# Shaping a nanobody interface with a bacterial UPF0033 domain-containing protein

The nanobody covers a patch of strands, with neighbouring loop and helix residues, on a bacterial UPF0033 domain-containing protein. Leucines and a proline give this surface a nonpolar character, and charged side chains lie alongside them.

Target sequence: MKESDTLPLLLDITRETCPMTFVRTRLALDGMPDGGLLRVTLHGEEPLKNVTRSAKSLGHTILAIEEESDGNHILTIRKKEEG

Starting nanobody: QVQLQESGGGLVQPGGSLRLSCAASGFTDDNYSLSWVRQAPGEGREWVSSILWSTGRLFYAKSVKGRFTIARDNVKNTLYLLMDSLKSDDTAVYYCAKQDLDPRKREVSWGQGTQVTVSS

Residues are numbered sequentially along each chain, without an antibody numbering scheme. All structures and effects on binding are computed predictions, not laboratory measurements.

At the start, the binder's V37, V108 and W110 gather around target L7, while its S50, L52 and F59 cover target L10. Binder R57 and K65 form salt bridges with target D12 and E66, respectively. Each round changes the template, meaning the best design so far.

## 1. F59I and V108K

With F59I in CDR2 and V108K in CDR3, the design ranks far worse than the start. F59 lies against target L10, R39, T41 and I74, and V108 against target E3 and L7. The variant cannot be placed reliably. Losing the ring or putting a charge beside leucine could each be responsible.

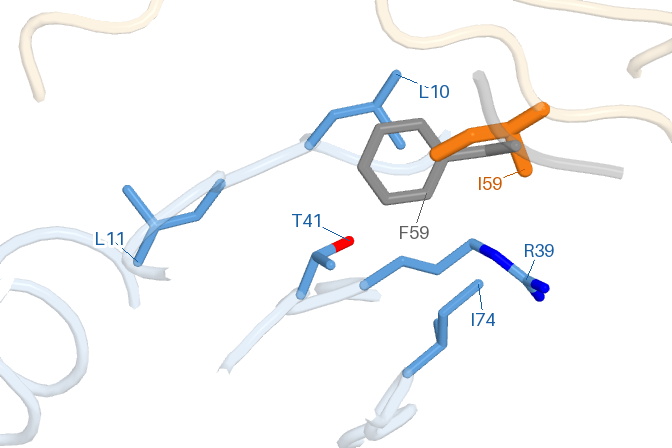
F59I with target L10, R39, T41 and I74, the old side chain in gray, the new in orange and target residues in blue. Only one of the repeated predictions is pictured each time, with dashes for its possible hydrogen bonds; the text follows the consensus of the predictions, so the two can differ.

## 2. S35E

The predicted effect of S35E in CDR1 is negative. Serine only grazes target L7, whereas glutamate presses against it. Binder Q99 gains contacts with target P8 and L9, but binder R57 loses its hydrogen bond to target T14. A carboxylate beside leucine may cost more than the added contact repays.

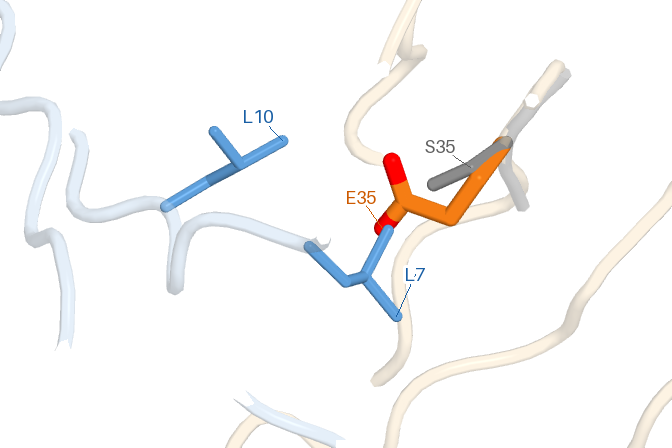
S35E beside target L7 and L10.

## 3. W53E

W53E in CDR2 leaves the ranking about the same and is not kept. Neither side chain holds a steady contact with the target, which probably explains the tolerance. Elsewhere, binder R106 reaches target L9 and binder V37 leaves target L7.

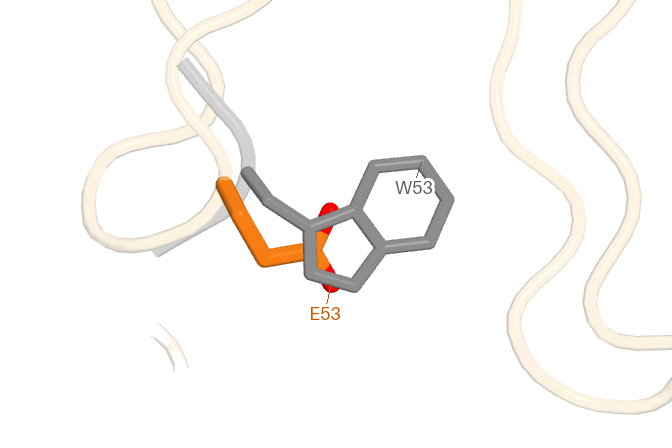
W53E, with no target residue near enough to draw.

## 4. L52I

The CDR2 change L52I is roughly neutral in silico, so the template stays. Both isomers rest on target L10, L11 and D12. Binder Q99 gains a hydrogen bond to the backbone of target P8, and binder P103 meets target A28 and G31, without evident benefit.

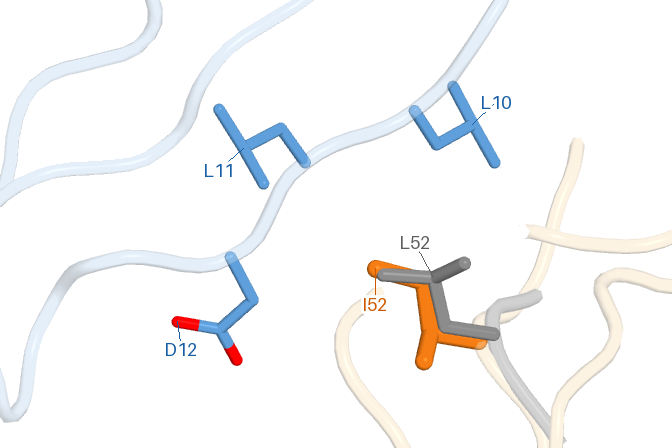
L52I against target L10, L11 and D12.

## 5. R57K

R57K in CDR2 ranks about level with the template and is set aside. Arginine makes a salt bridge with target D12 and a hydrogen bond to target T14. Lysine keeps the contact with target T41 but pairs with target E68 instead, so one acidic partner seems to substitute for another.

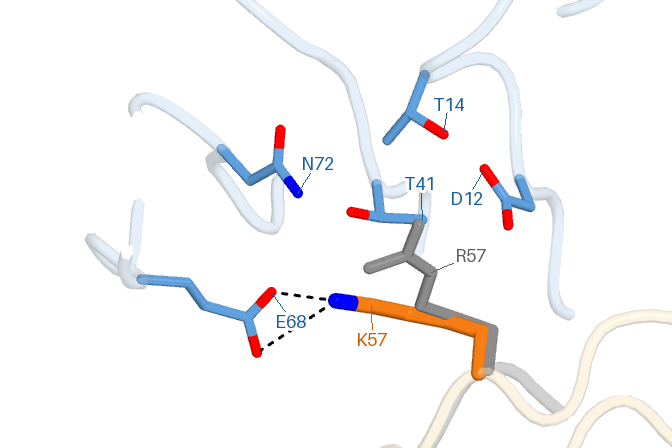
R57K among target D12, T14, T41 and E68.

## 6. W53M and Q99R

Combining W53M in CDR2 with Q99R in CDR3 improves the modelled interface, and both enter the template. Glutamine only skims target L7, P8 and L9. Arginine lies along target L7 and L9 and hydrogen-bonds to the L7 backbone, using both its nonpolar stem and its polar tip. Binder P103 also settles onto target L9, A28 and G31. Position 53 still has no steady contact, making Q99R the likelier contributor, though it is not tested alone.

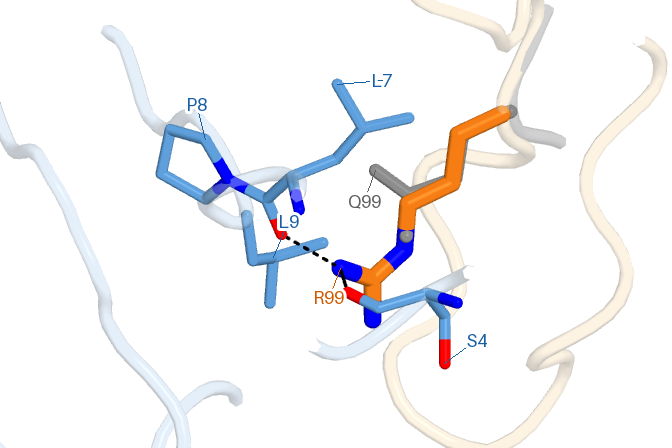
Q99R alongside target L7, P8 and L9.

## 7. R99N and R106W

The CDR3 pair R99N and R106W has a strongly negative predicted effect. The short asparagine loses the hydrogen bond and most of the contact with target L7. Tryptophan extends position 106 from target P33 onto target L9 and M32, but binder P103 and R104 lose target A28 and G31, respectively. The salt bridge from binder K65 to target E66 also goes, while binder R45 gains one with target E3. Either change might unseat the loop.

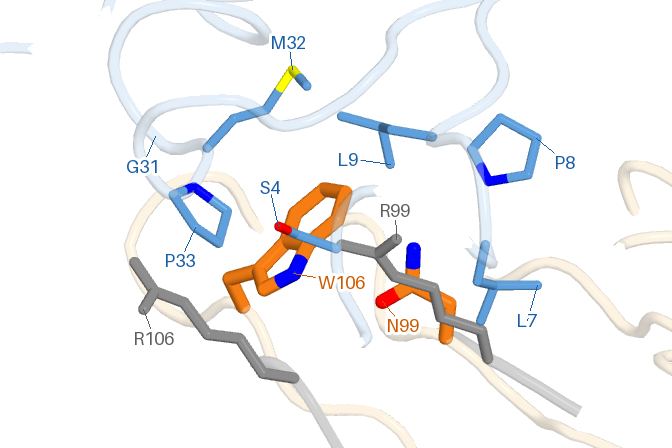
R99N and R106W near target L7, L9, M32 and P33.

## 8. P103V

With P103V in CDR3, the modelled interface deteriorates sharply. Proline nestles among target L9, A28, G31 and M32, while valine finds no lasting contact. Binder R99, R104 and R106 lose contacts too, suggesting that the rigid ring both fills this site and shapes the loop.

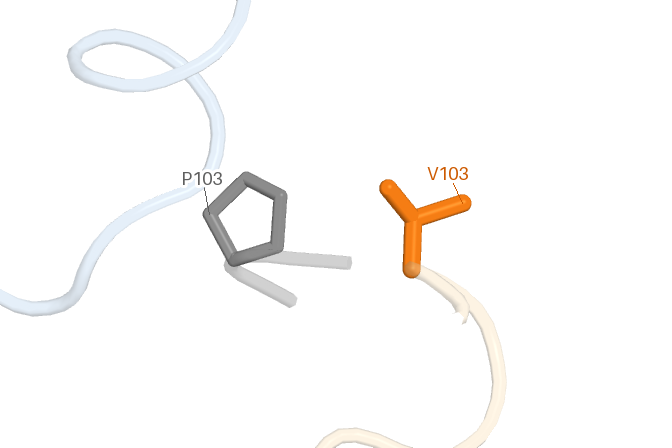
P103V, with the old binder overlaid on the new pose and no target residue close enough to draw.

## 9. L101S

L101S in CDR3 outperforms the template in silico and is carried forward. Leucine brushes target L9 and L10, and serine brushes only L9, so the contacts do not explain the gain. A small polar residue may simply suit this part of the loop better.

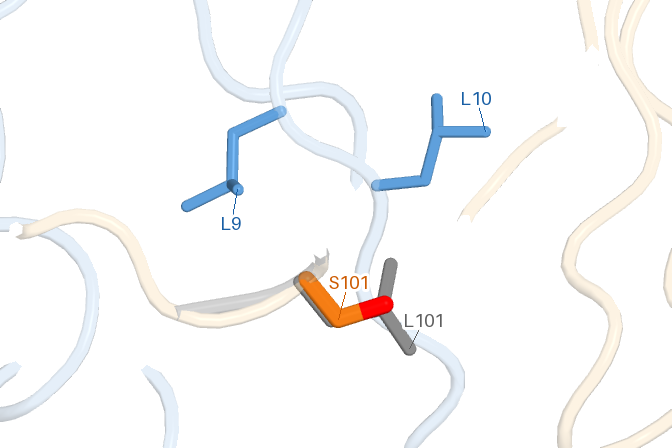
L101S near target L9 and L10.

## 10. D100I

D100I in CDR3 ranks worse. Aspartate has marginal contact with target L9, and isoleucine has no steady partner. Binder R106 loses the hydrogen bond it makes to the backbone of target G31 in this template, so aspartate may support the loop indirectly.

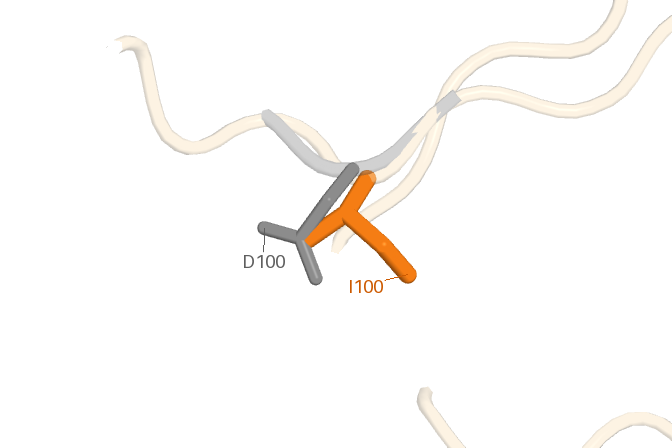
D100I, with no target residue within drawing range.

## 11. M53E and S101L

Together, M53E in CDR2 and S101L in CDR3 underperform by a wide margin in silico. Position 53 remains off the interface, and the restored leucine grazes target L9 and L10. Binder L52 and T55 lose contact with target L11 and D12, respectively. Undoing round 9 plausibly contributes, but glutamate may also matter, although it matches tryptophan in round 3.

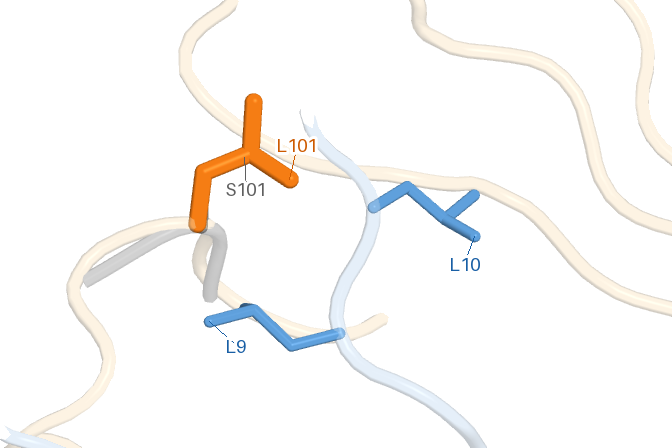
S101L beside target L9 and L10.

## 12. P103T

The predicted effect of P103T in CDR3 is strongly negative. Threonine keeps target L9 and G31 but gives up target A28 and M32, and binder R104 comes away from target G31. Both a polar and a nonpolar replacement fare poorly, which points to proline's shape and backbone constraint.

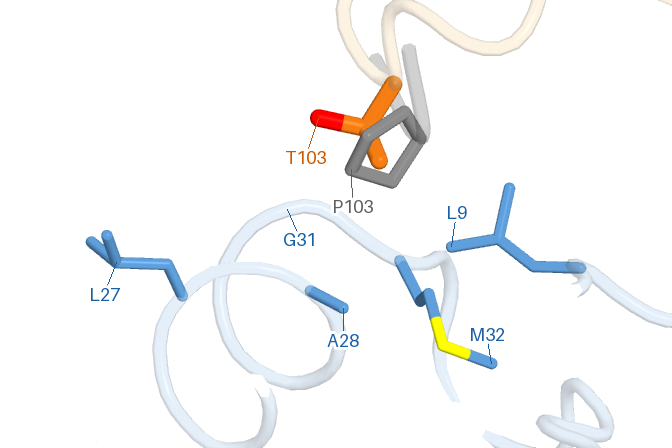
P103T with target L9, A28, G31 and M32.

## 13. R99Q and R106N

The modelled interface deteriorates when CDR3 takes R99Q and R106N. Glutamine touches target L7, as arginine does in this template. Asparagine loses both the hydrogen bond to the target G31 backbone and the contact with target P33. Shorter reach at 106 is a plausible cause, though the changes are not separated.

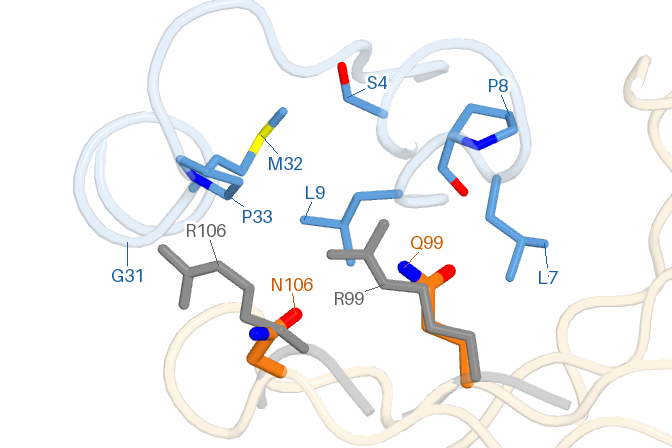
R99Q and R106N near target L7, G31 and P33.

## 14. S33K and R106E

S33K in CDR1 with R106E in CDR3 ranks far worse. In the template, S33 sits at the edge of target L10, and R106 engages target G31 and P33. No reliable binding geometry emerges for the variant. Lysine may crowd the leucine, and a glutamate side chain cannot replace arginine as a hydrogen-bond donor.

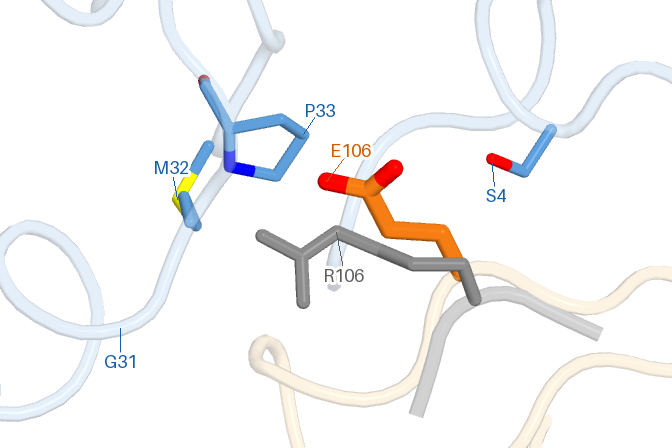
R106E, with the variant overlaid on the earlier design's pose, near target G31, M32 and P33.

## 15. R57D and S101T

Predicted affinity decreases steeply with R57D in CDR2 and S101T in CDR3. R57 engages target D12, T14 and T41, whereas S101 hardly reaches target L9. The variant's placement is too uncertain to assign contacts. Repulsion from target D12 would fit the tolerance of lysine in round 5, but threonine may share the responsibility.

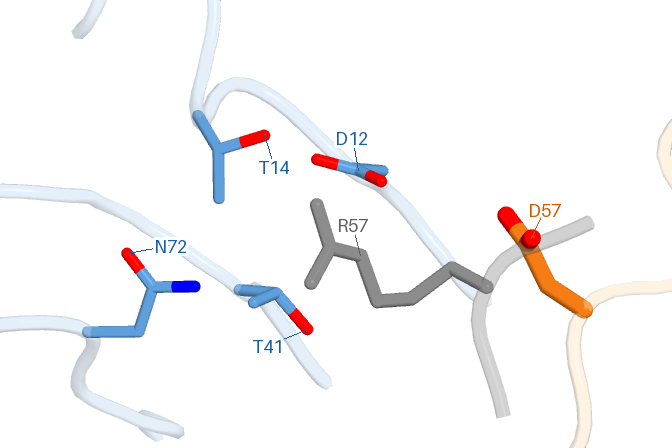
R57D near target D12, T14 and T41.

## 16. F59H

F59H in CDR2 increases predicted affinity and joins the template. Histidine stays against target L10, R39 and I74, loses target T41, and adds a hydrogen bond to target R39. Binder L52 and R57 lose packing against target L11 and D12, respectively. A flat ring with a polar nitrogen appears to suit this boundary between nonpolar and charged surface.

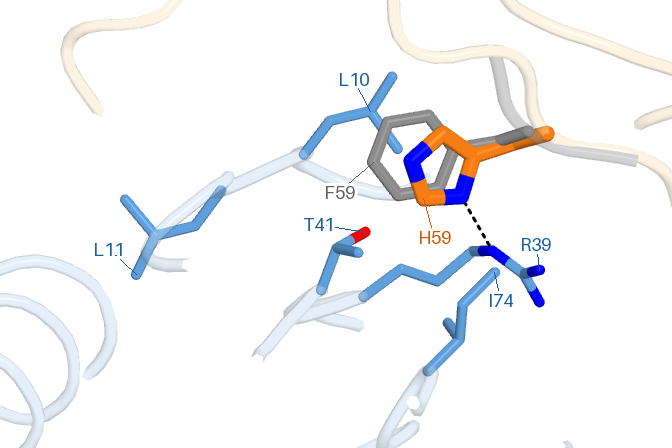
F59H among target L10, R39, T41 and I74.

## The resulting design

The best design comes from round 16 and carries W53M, F59H, Q99R and L101S. It ranks far better than the start, and its interface is predicted with confidence.

Final nanobody: QVQLQESGGGLVQPGGSLRLSCAASGFTDDNYSLSWVRQAPGEGREWVSSILMSTGRLHYAKSVKGRFTIARDNVKNTLYLLMDSLKSDDTAVYYCAKRDSDPRKREVSWGQGTQVTVSS

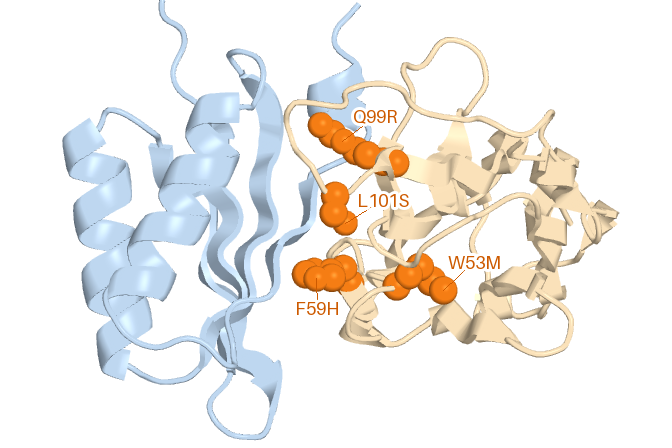
The final complex, with the target in pale blue, the binder in pale orange and side chains that differ from the start as orange spheres.

## What this target wants from a binder

The predictions favor covering the target's nonpolar stretch from L7 to L10, with polar contacts around it. Binder S33, W47, L52 and V108 supply part of that cover. At binder position 59, the preferred residue is a ring that can also hydrogen-bond to target R39. Position 57 suits a long, positive side chain near the target's acidic residues, and binder K65 pairs with target E66 and E68.

In CDR3, the clearest preference is for proline at 103, against target L9, A28, G31 and M32. The best-ranked designs also have arginines at 99 and 106 that can reach the target backbone, although that evidence comes from paired changes. Aspartate at 100 and serine at 101 are favored despite making little contact.

The predictions argue against replacing binder P103, placing glutamate at 35, or putting bulky nonpolar residues at 100 or 101. With less certainty, they also disfavor acids at 57 or 106, lysine at 33 or 108, and loss of the ring at 59.